Target, nascent polypeptide-associated complex protein from the TACK group: MKKISSRELRRMIKKMGIESMEQLDIEYVEFHYKDGRITRIVNPNVSKIVVAGNTTYQIVGEEEDIEKEEVKEFPEEDIKLVMEQANVDREIAIKALELTNGDIAEAILALKEGGLSGK

Starting minibinder: SKPVKVKIDDDTVVDATYSVDENGNLTLKARDPDGKAVYEIVIADLPDSEKLRMAMQLAKLYMLKKANQ

All structures and effects described here were computed, not measured.

## Design 1: Lys36→Leu

The Lys36→Leu variant was predicted to bind less strongly than the starting binder, the first template. Lys36, on the binder's fourth strand, had only grazed target Glu62, and leucine could not be modelled in a reliable complex. Losing a positive charge near an acidic residue may have mattered, though so faint a contact explained little.

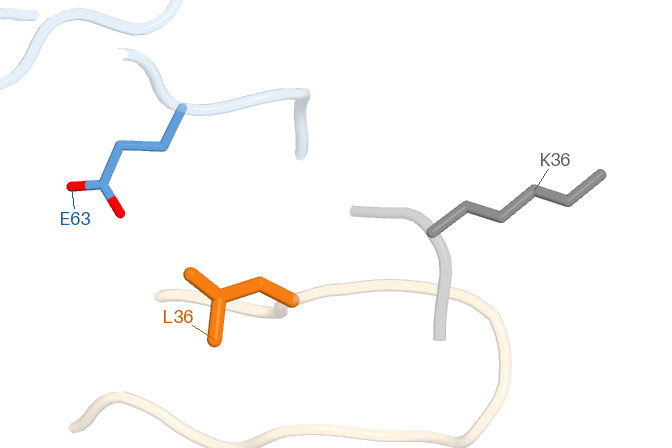
Lys36→Leu laid onto the template's pose near target Glu63, with the old side chain gray, the new one orange and the target blue. Only one of the repeated predictions is pictured each time, with dashes for its possible hydrogen bonds; some don't hold up in repeat predictions, and the text doesn't count them.

## Design 2: Met54→Ile

In silico, Met54→Ile lowered affinity for the target. Met54, in the binder's helix, had rested against target Val51, whereas isoleucine left the binding pose uncertain. A shorter side chain that branches near the backbone may have fitted less well than flexible methionine.

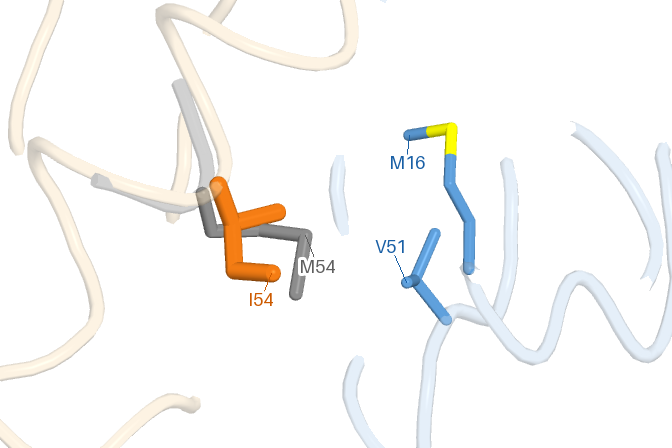
Met54→Ile with target Met16 and Val51.

## Design 3: Gln57→Glu

Against Gln57→Glu, the template was expected to remain the better binder. The helical glutamine had lightly brushed target Met16, and the glutamate variant had no dependable pose. A charge was perhaps unwelcome beside this nonpolar residue.

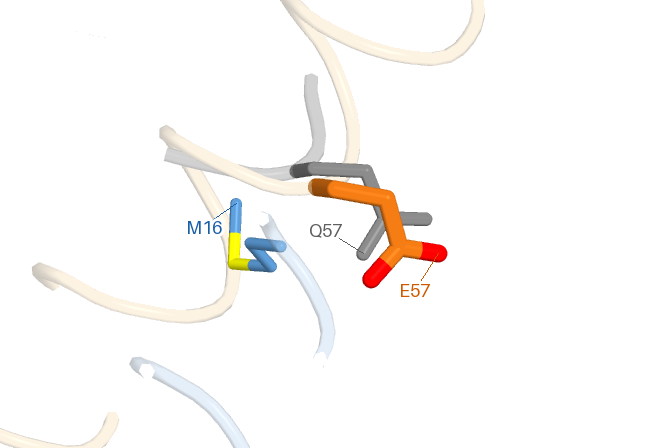
Gln57→Glu with target Met16.

## Design 4: Leu64→Trp

Carrying Leu64→Trp, the modelled complex appeared less stable than the template's. Leu64 had nestled against target Ile4 and Met12 from the binder's helix. Tryptophan gave no trustworthy arrangement, possibly because its broad rings suited that space poorly.

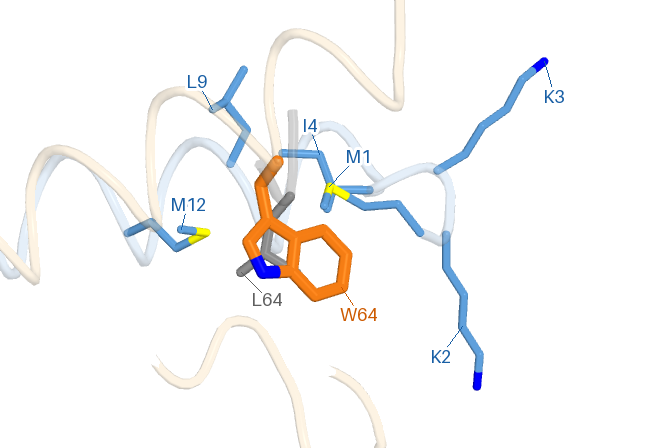
Leu64→Trp with target Met1, Lys2, Lys3, Ile4, Leu9 and Met12.

## Design 5: Lys29→Trp

The computed outcome of Lys29→Trp was a loss of binding. Lys29, on the binder's third strand, had formed a salt bridge with target Glu63. Uncharged tryptophan could not supply that pairing, which plausibly contributed, although the variant's placement was unresolved.

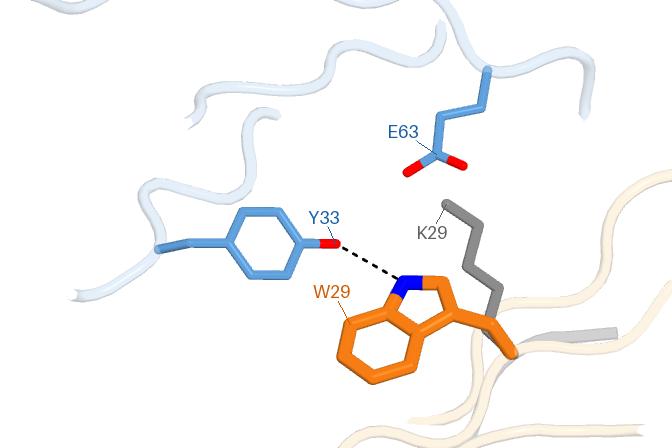
Lys29→Trp with target Tyr33 and Glu63.

## Design 6: Leu64→Met

Per the model, Leu64→Met probably impaired recognition of the target. Leucine's packing against target Ile4 and Met12 gave way to an uncertain pose. Since methionine and tryptophan are both hydrophobic, the site seemed to need a compact shape as well.

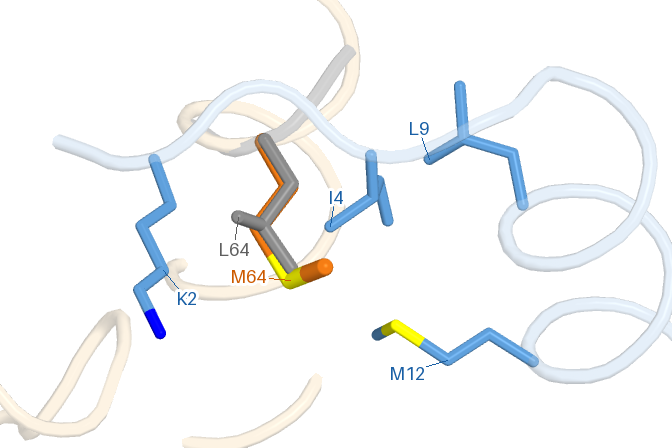
Leu64→Met laid onto the template's pose, with target Lys2, Ile4, Leu9 and Met12.

## Design 7: Lys36→Asp

The Lys36→Asp variant was predicted to bind more weakly, and its complex could not be modelled with confidence. The substitution put a negative charge where lysine had skimmed target Glu62. Repulsion was possible, but loss of the positive charge would account for both this result and leucine's.

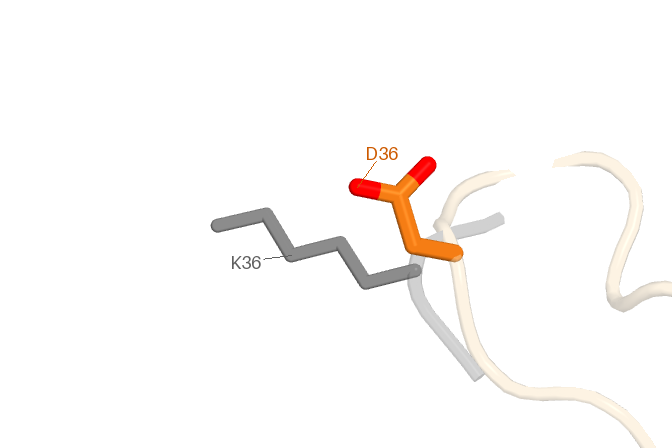
Lys36→Asp laid onto the template's pose, with no target residue near enough to draw.

## Design 8: Val38→Ser

In silico, Val38→Ser reduced affinity. The backbone of binder Val38 had hydrogen-bonded to that of target Gly61, helping join the two proteins' strands. Serine has the same backbone groups but favors strands less, so it may have unsettled this template's pairing. No reliable pose emerged to check that idea.

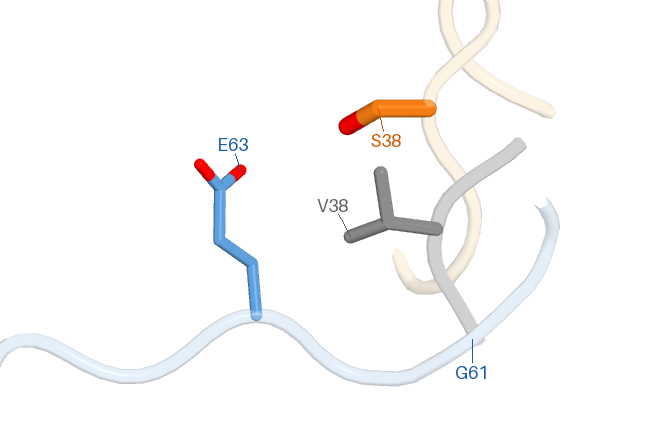
Val38→Ser with target Gly61 and Glu63.

## Design 9: Ala37→Ser

With Ala37→Ser, the template was predicted to be far outperformed as a binder. Serine lay against target Gly61 on the binder's fourth strand, just as alanine had. Elsewhere, binder Lys36 settled against target Glu62, while binder Pro33 lost contact with target Met1. A small hydroxyl group may have suited the polar surroundings, but these modest shifts did not explain so large a gain. This design became the template.

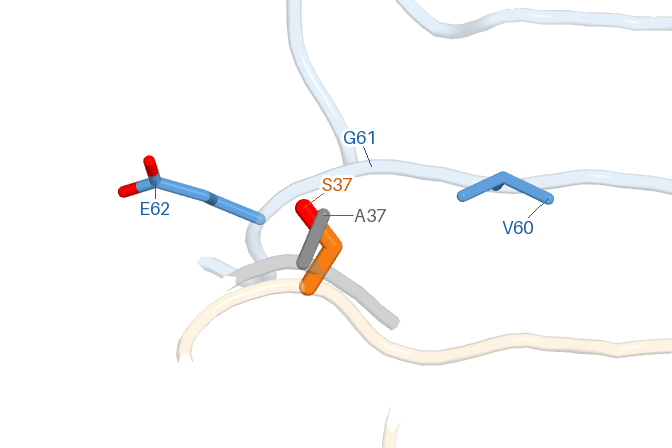
Ala37→Ser with target Val60, Gly61 and Glu62.

## Design 10: Leu64→Ile

Carrying Leu64→Ile, the modelled complex appeared about as stable as the new template's. Isoleucine kept the contacts with target Ile4 and Met12, consistent with a preference for compact, branched side chains. Binder Lys36 gained a salt bridge to target Glu62, and binder Tyr62 lost its packing on target Gln58. The template kept leucine.

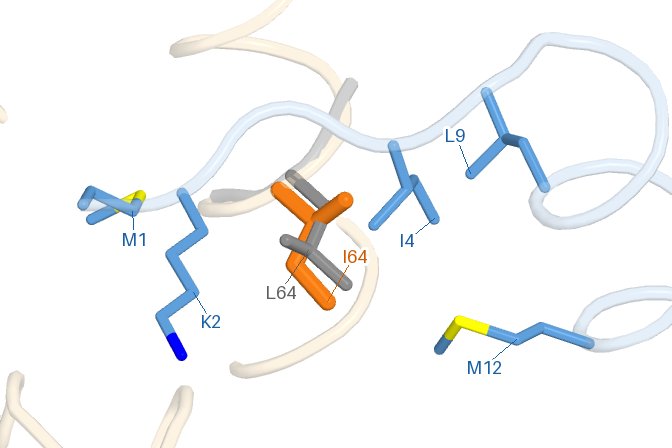
Leu64→Ile with target Met1, Lys2, Ile4, Leu9 and Met12.

## Design 11: Ile41→Tyr

The computed outcome of Ile41→Tyr was a large gain in binding. Ile41, on the fourth strand, had packed against target Tyr57 and Gln58. Tyrosine kept only the Tyr57 packing but added a backbone hydrogen bond to that residue.

The pairing shifted further along too. The backbone bond to target Gly61 passed from binder Val38 to Ser37, replacing Ser37's packing there, and binder Lys36 moved from target Glu62 to Val60 and Gly61. This suggested that the benefit came from a better alignment of the strands. The design became the template, now carrying both Ser37 and Tyr41.

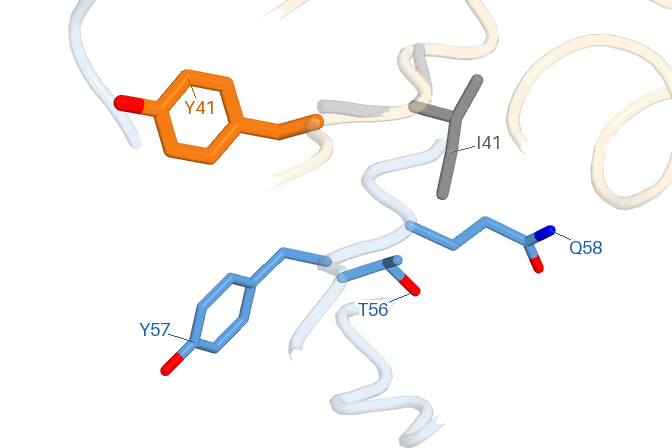
Ile41→Tyr with target Thr56, Tyr57 and Gln58.

## Design 12: Tyr41→Asp

Per the model, Tyr41→Asp probably left recognition of the target intact. Aspartate lost the packing against target Tyr57 but preserved the backbone hydrogen bond. Tyrosine's advantage over isoleucine therefore seemed to lie in the strand pairing more than in its ring. Tyr41 was retained.

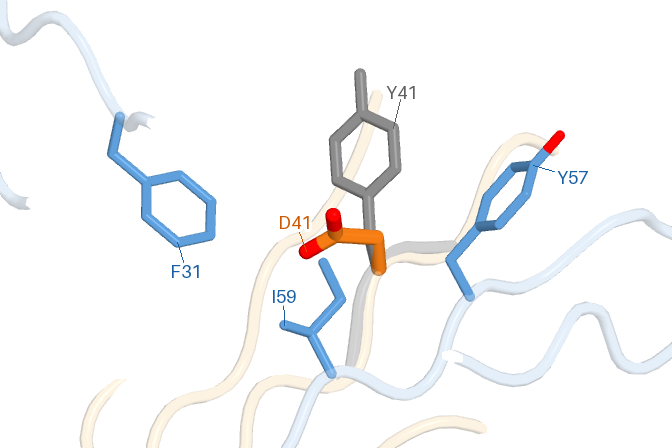
Tyr41→Asp with target Phe31, Tyr57 and Ile59.

## Design 13: Pro33→Ser

The Pro33→Ser variant was predicted to bind about as strongly as the template, and was not carried forward. In the template, this loop proline lay against target Met1, whereas serine made no lasting contact. Binder Ala67 took up packing on Met1, perhaps compensating.

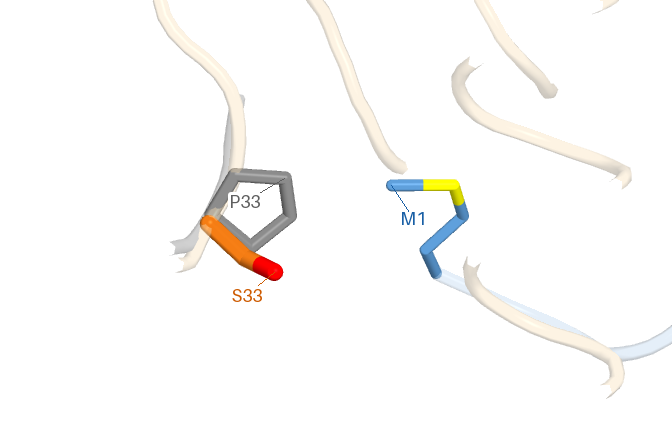
Pro33→Ser with target Met1.

## Design 14: Glu40→Val

In silico, Glu40→Val made little difference to affinity. Glu40, on the fourth strand, had hydrogen-bonded to and packed against target Gln58, while valine merely brushed target Tyr57. The polar contact may have been worth little, or valine's preference for strands may have offset its loss. The template stayed unchanged.

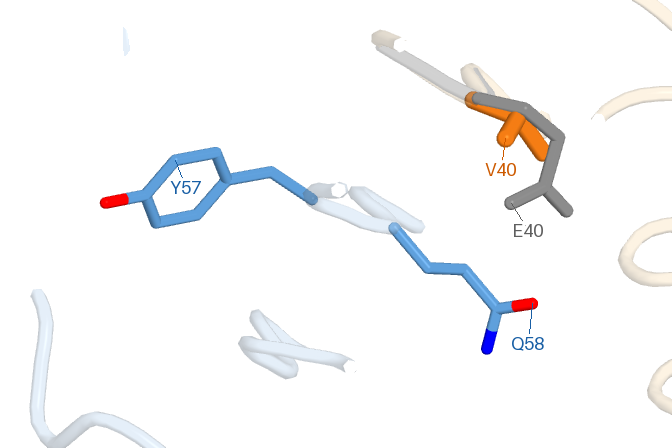
Glu40→Val with target Tyr57 and Gln58.

## Design 15: Lys60→Arg

With Lys60→Arg, the template was expected to be roughly matched as a binder. Both side chains reached from the helix to lie against target Met12, presumably through their similar hydrocarbon stems. Lysine was kept.

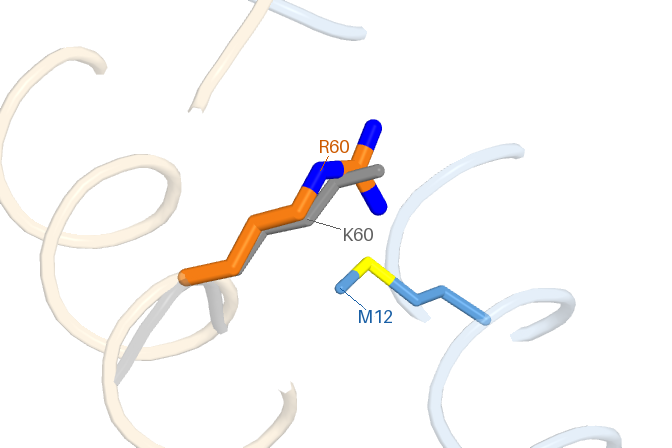
Lys60→Arg with target Met12.

## Design 16: Lys36→Arg

Carrying Lys36→Arg, the modelled complex appeared about as stable as before. Arginine reproduced lysine's packing against target Val60 and Gly61. Unlike leucine and aspartate, it preserved length and positive charge, though those two had been tried on the starting binder with its different strand alignment. The template kept Lys36.

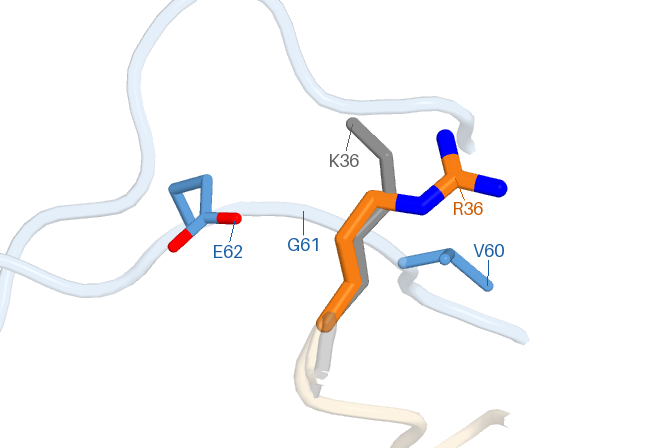
Lys36→Arg with target Val60, Gly61 and Glu62.

## Design 17: Glu22→Ile

The computed outcome of Glu22→Ile was no real change in binding. Glu22, in a binder loop, had formed a salt bridge with target Lys34, which isoleucine only grazed. The bridge apparently added little, as is common when water competes for both charges. The substitution was not adopted.

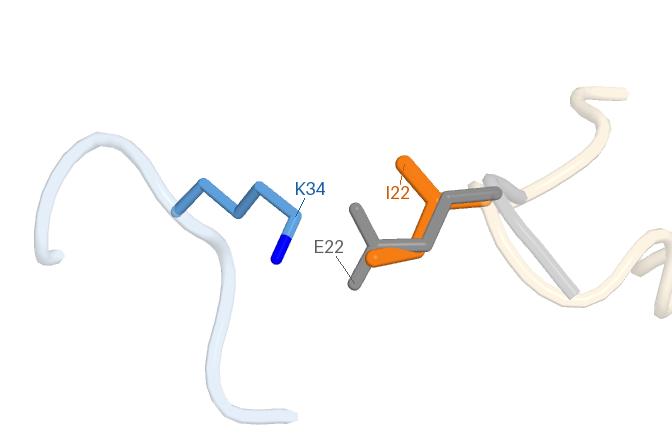
Glu22→Ile with target Lys34.

## Design 18: Val38→Ala

Per the model, Val38→Ala probably left recognition of the target much as it was. Valine had packed against target Val60, while alanine made only faint contact with target Ile59 and Val60. The contrast with serine could reflect alanine's nonpolar character, or position 38 having handed its backbone bond to Ser37. Valine stayed.

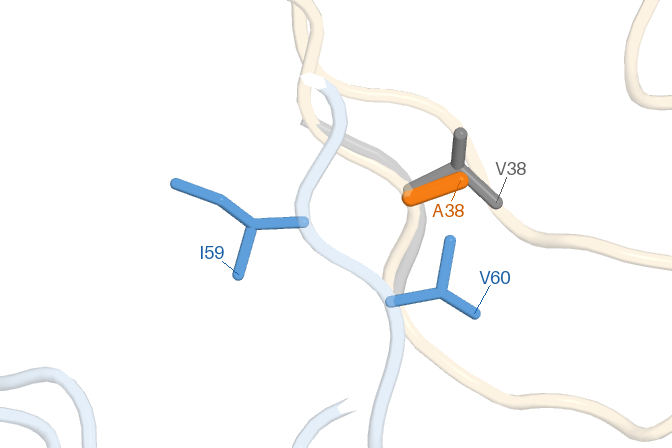
Val38→Ala with target Ile59 and Val60.

## What the target favored

The best design overall was design 11, combining Ala37→Ser and Ile41→Tyr. It had a confidently modelled interface and was predicted to bind far better than the starting binder.

Final sequence: SKPVKVKIDDDTVVDATYSVDENGNLTLKARDPDGKSVYEYVIADLPDSEKLRMAMQLAKLYMLKKANQ

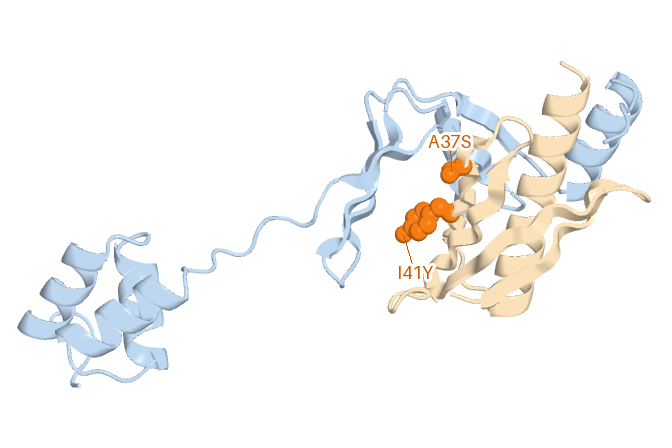
The final complex, with the target pale blue, the binder pale orange and the substituted side chains, Ser37 and Tyr41, as orange spheres.

The predictions favored a binder that paired a strand with the target's sheet. The backbones of binder Ser37, Tyr39, Tyr41 and Ile43 bonded to target Gly61, Ile59, Tyr57 and Thr55, respectively. Serine was preferred to alanine at 37, and in the final complex it also hydrogen-bonded to target Glu63. At 41, tyrosine and aspartate both sustained the backbone bond that isoleucine had lacked.

Alongside the strand, the binder's helix covered a hydrophobic surface that included target Ile4, Met12, Ile13, Met16, Ile49 and Val51. The models favored flexible methionine at binder position 54, neutral glutamine at 57, and leucine or isoleucine at 64. Binder Leu58 and Leu61 supplied further packing but were never varied. Positive side chains appeared useful at 29, opposite target Glu63, and at 36, while binder positions 22, 33, 40 and 60 tolerated the alternatives tried.

The predictions argued against removing the positive charge at 29 or 36, and against serine at 38, isoleucine at 54, glutamate at 57, and tryptophan or methionine at 64. All of these were tried only on the starting binder and gave uncertain poses, so the reasons to avoid them remained tentative.